Mutating a minibinder against 5-formyltetrahydrofolate cyclo-ligase

A lone tryptophan stands out among the small, polar and hydrophobic side chains of this site on 5-formyltetrahydrofolate cyclo-ligase from Lactobacillaceae. A 67-residue minibinder meets the site with two helices. All structures and outcomes here are computed, so each answer reflects a prediction and none a measurement.

Target sequence: MTYTKRDARQRQIATLRVMPLAQRIAETKTLWQQLTTLPVWRSARTIATTISGDFEVDTSGVIAAAQQAGKSVLVPRTLPHRQLAFLPFTTMNALVRSKFGILEPPYDPALVNNQPDLMIVPGLAYTQQSRSRLGFGGGYYDRFLTHFVGTTVALALSVQIRPEDDWPRDTFDVPLQHIITTKH

Starting binder: MTEKERKIKEATDEYKFKRRWIIKLLLAAIIFGNLSGERERKARRYYGGYLKQFKKNYIKALKEILK

Computed backbone of the complex, before any changes:
Amino acid sequence: MTYTKRDARQRQIATLRVMPLAQRIAETKTLWQQLTTLPVWRSARTIATTISGDFEVDTSGVIAAAQQAGKSVLVPRTLPHRQLAFLPFTTMNALVRSKFGILEPPYDPALVNNQPDLMIVPGLAYTQQSRSRLGFGGGYYDRFLTHFVGTTVALALSVQIRPEDDWPRDTFDVPLQHIITTKH
Amino acid sequence: MTEKERKIKEATDEYKFKRRWIIKLLLAAIIFGNLSGERERKARRYYGGYLKQFKKNYIKALKEILK
């Protein structure tokens, strides 16, 4: 191997930064459409997704579609020791800014639901055959997914689909169940 | 940058971020959901409520900083 996961992340961030905006918008809309046609989407009562930041696929369509269909939406909150807790998304007004500048739901242990029916898993890149994910480097989803038993889905822009050997793999990386992409 | 100016910038940036996100959600609901008529008006009322509250919170924050 000639470079690390850190090198691959830096390349993917640069690639996403320069992706033509019109292409990104059009692909994102197609990804939302493909997601909502999946049987696992139609049957899911609870959906977990991020409040997407820069360099993620825009998740606003996922949230809006879930709300319009009467599904419950969960969003992640970071906890110590690289843990995630998923909590109801009710309004943007209820979110608080973390020390990393990310909006998160307030922590309420009585409302934690770490077993949504369907989870949208964020990442910088994905592989189609092995369904591997290159994350943002914090290890939060990597730790969480080892114990998650629901359905996992990624929404992958064309520039996020990479060759199978594009970054080094760890033995305990958990493959995703579905990679939705415009490249079929 | 003064402390007052820094606080104003932080409050403004938070307001703009939350506003951008609610507008994204509204547009996604209308355009992706192909909403029209009463369904579109309902979505605009729903997300419009958040926009009003974000604006109220922002104005309140500015008043506190400028005291």
């Amino acid at each position: 191997m000639t470079y690390t996961k850190r090198d691959a992340r830096q390349r993917q961030i640069a690639t996403l930064r320069v992706m033509p905006l019109a292409q990104r918008i059009a692909e994102t809309k197609t990804l939302w459409q493909q997601l909502t046609t999946l049987p696992v989407w139609r049957s899911a009562r609870t959906i977990a997704t991020t409040i997407s930041g820069d360099f993620e696929v825009d998740t606003s369509g996922v949230i809006a579609a879930a709300q319009q269909a009467g599904k419950s939406v969960l969003v992640p909150r970071t906890l110590p020791h690289r843990q995630l807790a998923f909590l109801p998304f009710t309004t943007m007004n209820a979110l608080v800014r973390s020390k990393f500048g990310i909006l998160e739901p307030p922590y309420d242990p009585a409302l934690v639901n770490n077993q949504p029916d369907l989870m949208i898993v964020p990442g910088l890149a994905y592989t189609q055959q092995s369904r591997s994910r290159l994350g943002f480097g914090g290890g939060y989803y990597d730790r969480f997914l080892t114990h998650f038993v629901g359905t996992t889905v990624a929404l992958a822009l064309s520039v996020q689909i990479r060759p199978e050997d594009d970054w080094p793999r760890d033995t305990f990386d958990v493959p995703l169940q579905h990679i939705i992409t415009t490249k079929h | 940058m003064t402390e007052k100016e820094r606080k104003i910038k932080e409050a403004t940036d938070e307001y703009k971020f939350k506003r951008r996100w609610i507008i994204k959600l509204l547009l996604a609901a209308i355009i992706f959901g192909n909403l029209s008529g009463e369904r579109e008006r309902k979505a605009r009322r729903y997300y419009g409520g958040y926009l009003k509250q974000f604006k109220k919170n922002y104005i309140k924050a500015l008043k506190e900083i400028l005291k």

The binder's first helix runs from target Leu103, past Met92 and Ile63, to that tryptophan, Trp32. Its second helix lies beside target Thr91 and Asn93. Each step mutates the working design, meaning the best so far, and is compared with it.

1. Do K18Y and F32H make the modelled binder stickier to the target? Prediction: No, far less sticky. In the starting design's first helix, Lys18 rests against target Leu103, and Phe32 against target Trp32, Gln33 and Thr36. The variant trades a flexible cation for a ring and makes another ring more polar. It cannot be placed reliably, neither mutation can be blamed alone, and both are dropped.

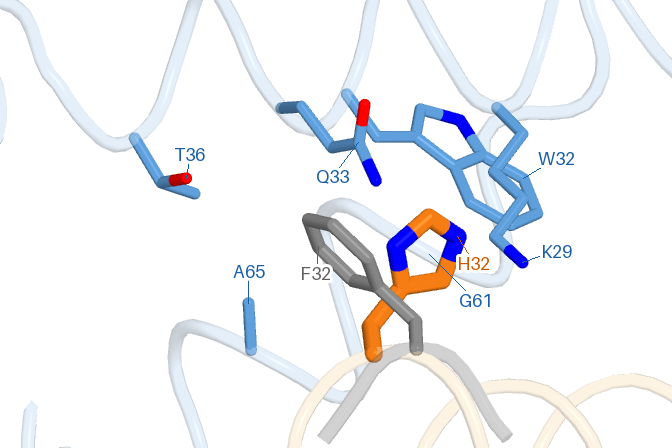
F32H is overlaid on the earlier pose near target Trp32, Gln33 and Thr36, with the old side chain gray, the new one orange and target residues blue. These views use one predicted model apiece and draw its polar contacts as dashes; the description keeps to bonds found in a majority of the models.

2. Does the W21I variant lose predicted affinity for the target? Prediction: Yes, affinity is lost. Binder Trp21, in the first helix, nestles among target Ile51, Ser52, Thr59, Ser60, Ile63 and Met92, and hydrogen-bonds to the Ser52 backbone. The variant's pose is uncertain, but isoleucine is smaller and has no side-chain donor, which probably explains the loss. Trp21 stays.

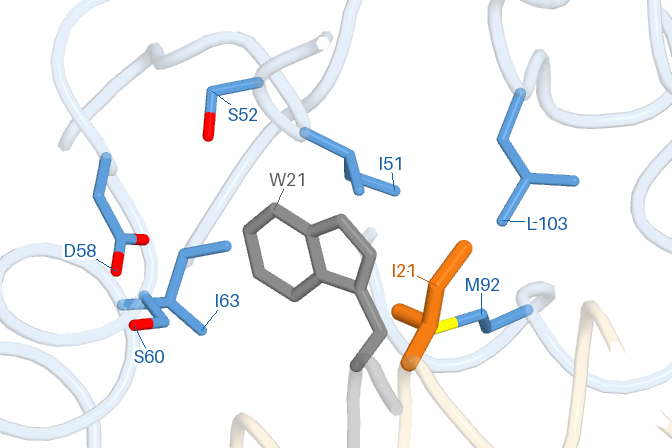
W21I is shown with target Ile51, Ser52, Ile63 and Met92.

3. If we make E14W and K24Q, do we lose computed affinity? Prediction: Yes, affinity falls. On the binder's first helix, Glu14 only grazes target Arg97, and Lys24 brushes target Asp58 and Ser60. No dependable arrangement emerges for the variant. Added bulk at 14 or lost charge at 24 could be responsible, and neither mutation is kept.

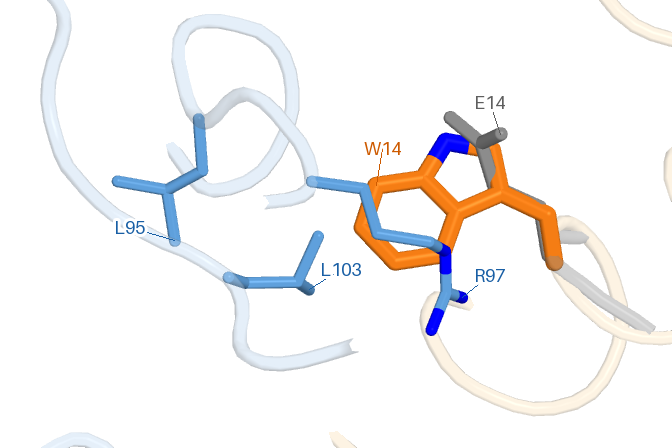
E14W is overlaid on the earlier pose near target Leu95, Arg97 and Leu103.

4. Say whether E14I raises predicted binding. Prediction: It does. Where the binder's glutamate hardly reached target Arg97, isoleucine settles against it. Arginine has a hydrocarbon stem beneath its charged tip, so a compact nonpolar neighbor may suit it better than a marginally placed acid. E14I joins the working design.

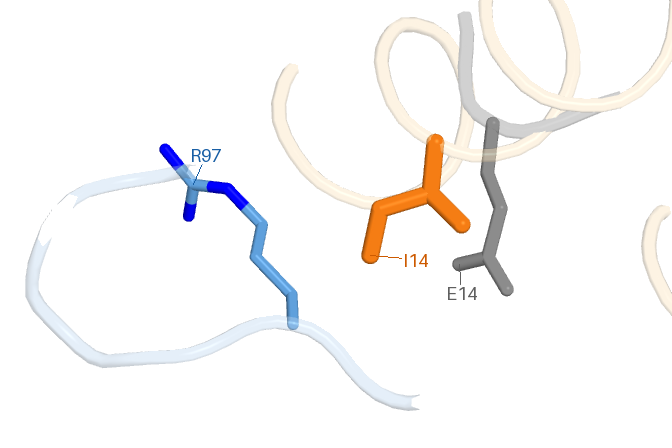
E14I is shown beside target Arg97.

5. Do K24E and Y47F make the modelled binder stickier? Prediction: No, much less sticky. In the working design, Lys24 forms a salt bridge with target Asp58, while second-helix Tyr47 skims target Gln67. Repulsion between the new glutamate and Asp58 is plausible, but the variant has no trustworthy pose and also loses the tyrosine hydroxyl, so the cause remains open. Both are discarded.

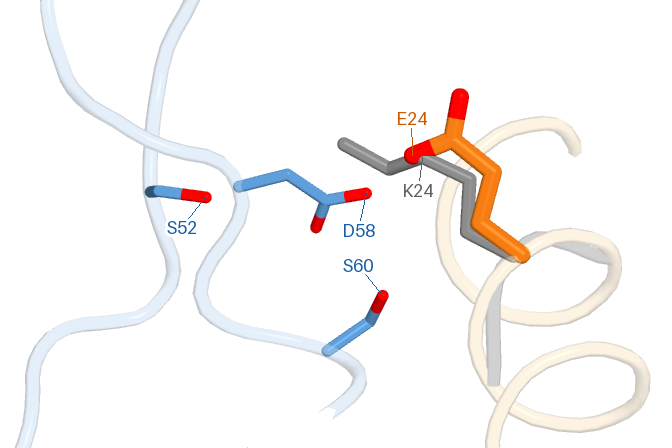
K24E is overlaid on the earlier pose near target Ser52, Asp58 and Ser60.

6. Does the N57H variant lose predicted affinity? Prediction: No, affinity is roughly preserved. Asn57, on the binder's second helix, hydrogen-bonds to target Asn93, and histidine does the same, apparently as an equivalent polar partner. Binder Trp21 loses touch with target Thr59 at no evident cost. The working design retains Asn57.

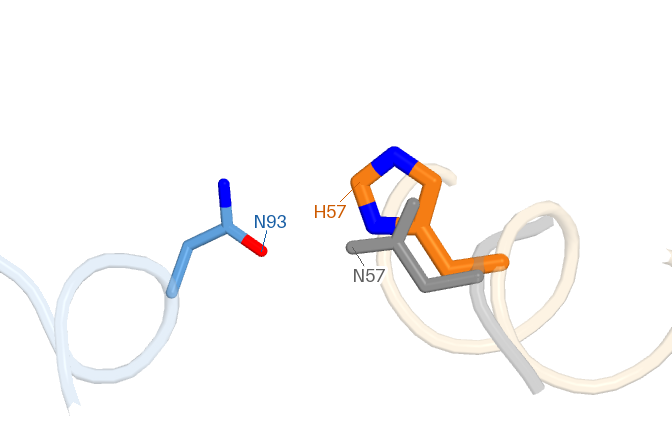
N57H is shown beside target Asn93.

7. If we make A29L, do we lose computed affinity? Prediction: No, it stays about the same. First-helix Ala29 scarcely reaches target Ala64 and Gln68, whereas leucine lies against both. Meanwhile, binder Leu25 shifts from target Ser60 to Ala64. Extra nonpolar contact alone seems to earn little here, and the mutation is left out.

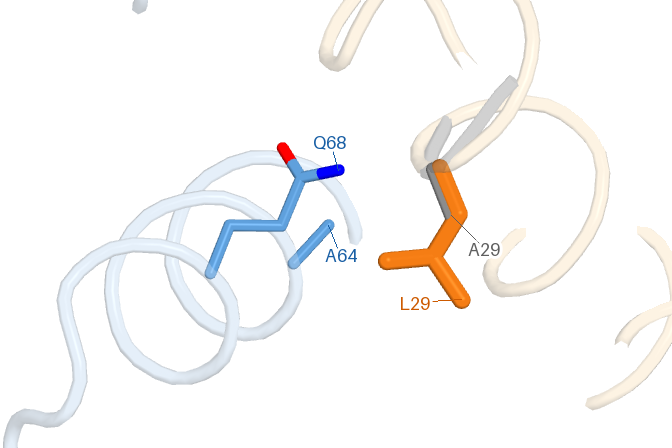
A29L is shown with target Ala64 and Gln68.

8. Say whether A28Y with N57S raises predicted binding. Prediction: It doesn't; it lowers it sharply. First-helix Ala28 fits against target Trp32 and Ser60, and binder Asn57 bonds to target Asn93. Tyrosine may be too large for the first spot, or serine too short for the second. With no reliable placement and both changed together, the effects cannot be separated. Neither is kept.

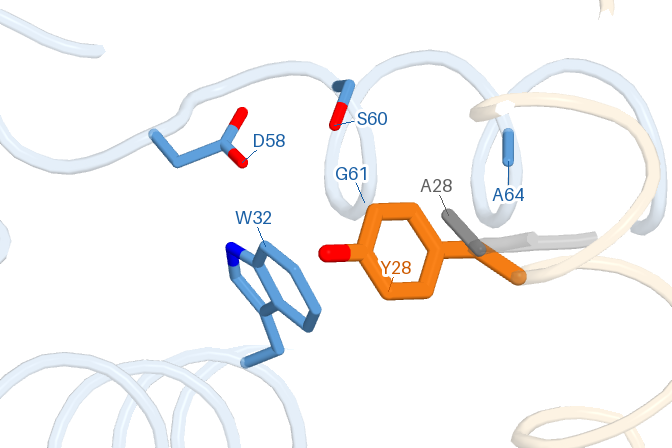
A28Y is shown with target Trp32, Ser60 and Gly61.

9. Does L25F make the modelled binder stickier? Prediction: No, far less sticky. Binder Leu25, one helical turn from Trp21, sits against target Ser60 and Ile63. Phenylalanine is also hydrophobic, so its broad, rigid ring is the likely problem, although the variant's pose is too uncertain to show a clash. Leu25 stays.

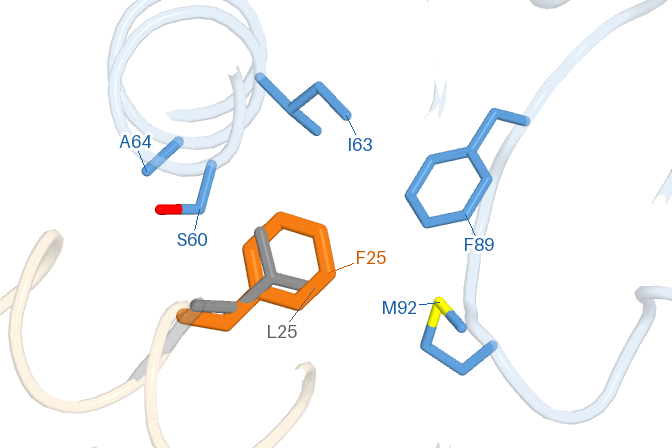
L25F is shown with target Ser60, Ile63, Phe89 and Met92.

10. Does the F54N variant lose predicted affinity? Prediction: No, it gains a great deal. Second-helix Phe54 leans on target Met92 and Asn93, while asparagine only brushes Asn93. Elsewhere, binder Leu25 reaches target Met92, and binder Tyr50 gains a backbone hydrogen bond with Asn93. Binder Phe32 trades target Gln33 for Gly61, and binder Ala28 leaves target Trp32. Removing the bulky ring may let the helices seat better. F54N is carried forward.

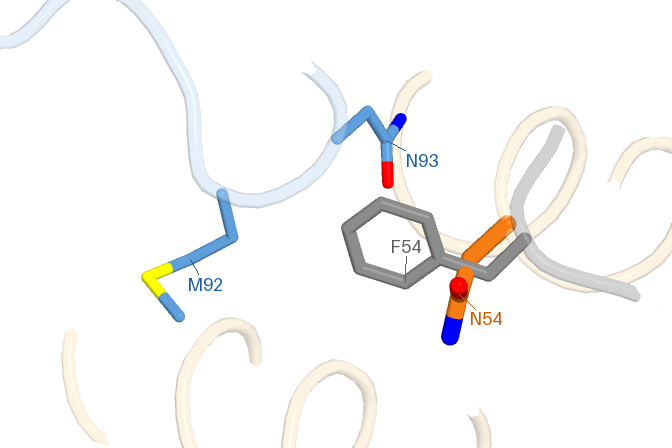
F54N is shown with target Met92 and Asn93.

11. If we make N54S, do we lose computed affinity? Prediction: No, affinity is essentially kept. Serine at binder position 54 touches target Asn93 as lightly as asparagine does. This suggests that the previous gain comes from shedding phenylalanine more than from any special asparagine contact. Asn54 remains.

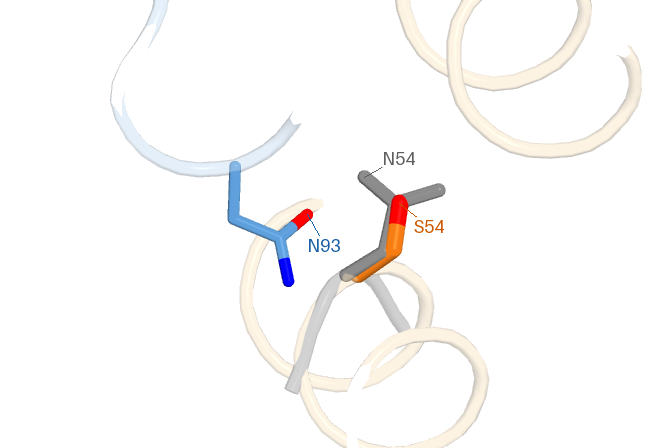
N54S is shown beside target Asn93.

12. Say whether A29H raises predicted binding. Prediction: It does. In the working design, Ala29 offers just a backbone hydrogen bond with target Gln68. Histidine lies against target Ala64, Gln67 and Gln68 and hydrogen-bonds to both glutamines, which may be why it helps where leucine did not. Binder Phe32 also gains target Ala64, and binder Phe17 exchanges target Met92 for Gly53. A29H is adopted.

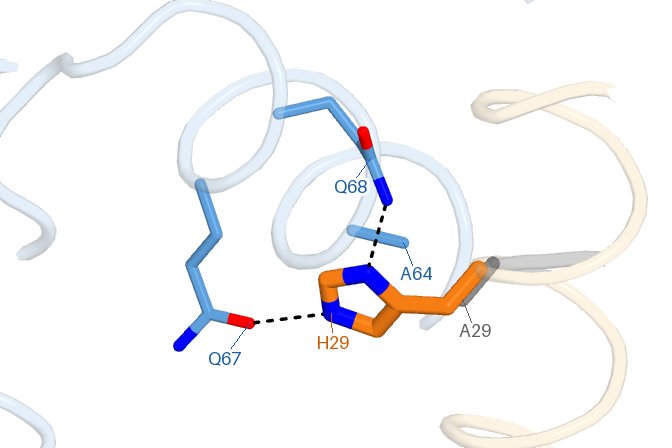
A29H is shown with target Ala64, Gln67 and Gln68.

13. Do T2S and W21M make the modelled binder stickier? Prediction: No, less sticky. Binder position 2, in a loop, has no lasting target contact with either residue. Binder Met21 keeps only target Met92 among tryptophan's partners and loses the bond to Ser52, while binder Lys18 loses its bond to the Met92 backbone. The contacts point toward W21M, though this pair does not isolate it. Both are dropped.

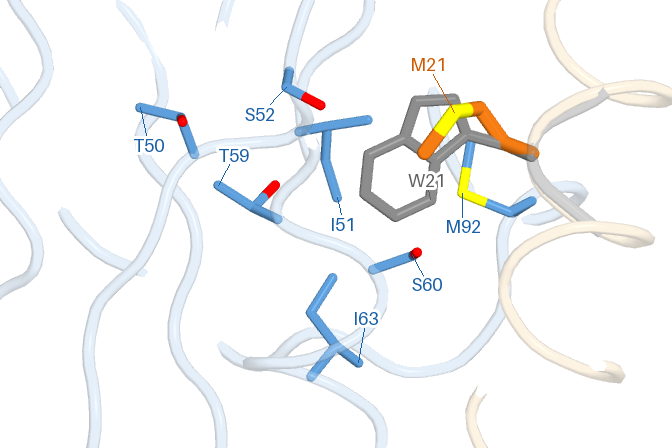
W21M is shown with target Ile51, Ser52, Thr59 and Met92.

14. Does the L25S variant lose predicted affinity? Prediction: Yes, a great deal is lost. Binder Leu25 now contacts target Ser60, Ile63, Phe89 and Met92, whereas serine merely skims Ser60 and Ala64. Binder Trp21 also loses its bond to target Ser52. Together with step 9, this suggests a largely hydrophobic hollow that leucine fills and phenylalanine overfills. Leu25 is retained.

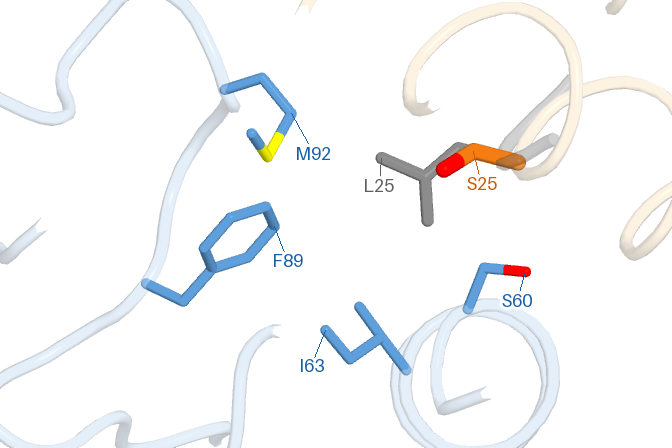
L25S is shown with target Ser60, Ile63, Phe89 and Met92.

15. If we make W21M alone, do we lose computed affinity? Prediction: Yes, affinity falls. The binder's methionine touches target Ile51 and Met92 but gives up Thr59, Ser60, Ile63 and Ser52, hydrogen bond included. W21M is therefore enough to produce a loss like that in step 13. Like isoleucine, methionine seems unable to replace the broad indole ring and its NH donor. Trp21 stays.

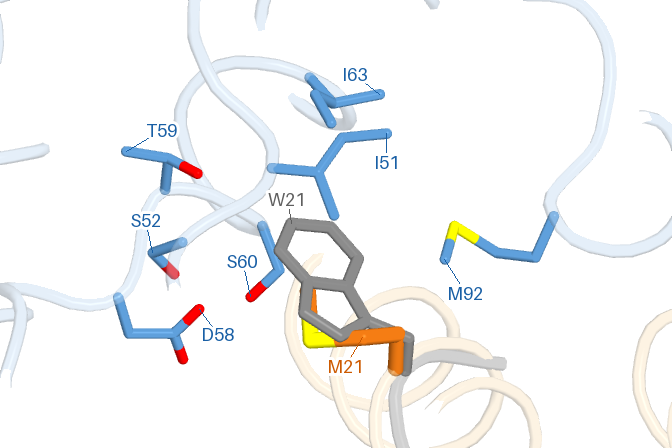
W21M is shown with target Ile51, Ser52, Asp58 and Met92.

16. Say whether K18G raises predicted binding. Prediction: It doesn't; it lowers it. Binder Lys18 lies along target Met92 and Leu103 and hydrogen-bonds to the backbone of Met92, Asn93 and Leu95, a natural role for an amine near carbonyl oxygens. Glycine holds none of these contacts and may also loosen the helix. New packing between binder Tyr50 and target Asn93 does not make up the difference, and Lys18 remains.

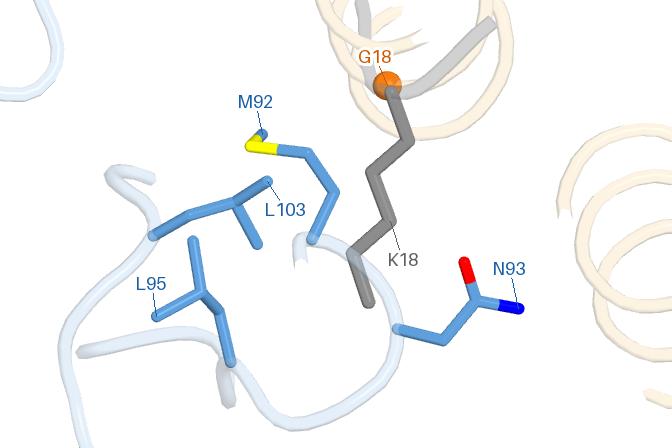
K18G is shown with target Met92, Asn93, Leu95 and Leu103.

17. Do W21M and H29N make the modelled binder stickier? Prediction: No, less sticky. Binder Met21 again reaches only target Ile51 and Met92. Binder Asn29 keeps histidine's contact with target Ala64 and its hydrogen bonds to Gln67 and Gln68, but no longer packs against those glutamines. Since W21M is unfavorable alone, we learn only that H29N does not rescue it. Neither is kept.

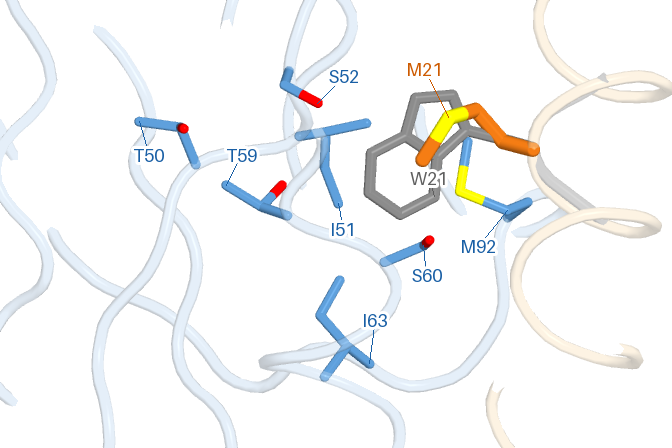
W21M is shown with target Ile51, Ser60, Ile63 and Met92.

18. Does the variant with F32V and Y50Q lose predicted affinity? Prediction: No, it gains affinity. Binder Phe32 touches target Trp32, Gly61, Ala64 and Ala65, while valine keeps only Ala65. Binder Gln50 preserves tyrosine's contact with target Thr91 and the backbone hydrogen bond with Asn93. Binder Ala28 now meets target Trp32 and Ser60, and binder His29 adds a backbone bond with target Gln68, though the salt bridge from binder Lys24 to target Asp58 goes. Smaller side chains may permit closer seating, but neither mutation can take the credit alone. Both are kept.

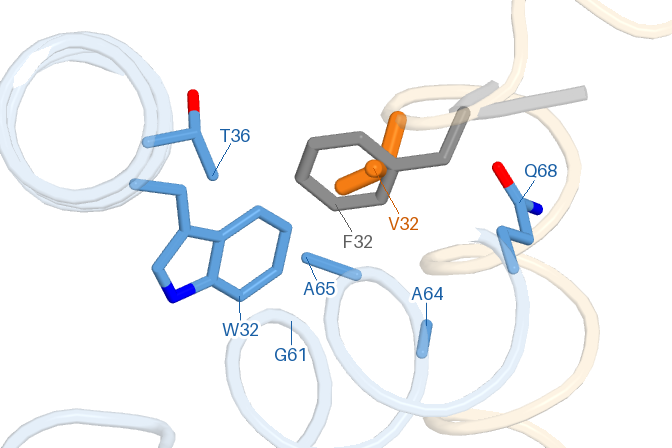
F32V is shown with target Trp32, Gly61, Ala64 and Ala65.

The best design overall is that of step 18, carrying E14I, A29H, F32V, Y50Q and F54N. Its interface is modelled with confidence, and it is predicted to bind far better than the start.

Final binder: MTEKERKIKEATDIYKFKRRWIIKLLLAHIIVGNLSGERERKARRYYGGQLKQNKKNYIKALKEILK

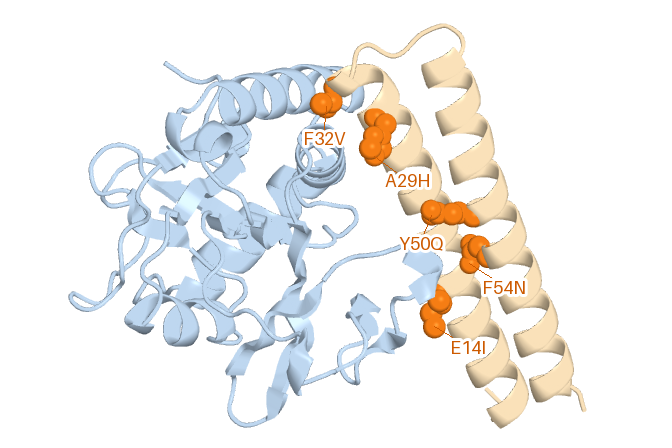
The whole final complex has the target in pale blue and the binder in pale orange, with side chains that differ from the start as orange spheres.

For this target, the predictions favor an interface carried by the binder's first helix. Trp21 supplies a broad ring and a hydrogen bond to the target's Ser52 backbone, Leu25 a medium-sized hydrophobe against target Ile63 and Met92, and Lys18 a long donor for the target backbone around Met92. Isoleucine at binder position 14 suits target Arg97, and histidine at 29 both packs and hydrogen-bonds with target Gln67 and Gln68.

Around this core, the predictions favor modest side chains on the binder: asparagine or serine at 54, and valine at 32 paired with glutamine at 50. They argue against phenylalanine at 54, aliphatic substitutes at 21, a ring or a small polar residue at 25, and glycine at 18. More tentatively, since the evidence comes from paired mutations, they also discourage an acid at 24 facing target Asp58 and a bulky ring at 28 facing target Trp32.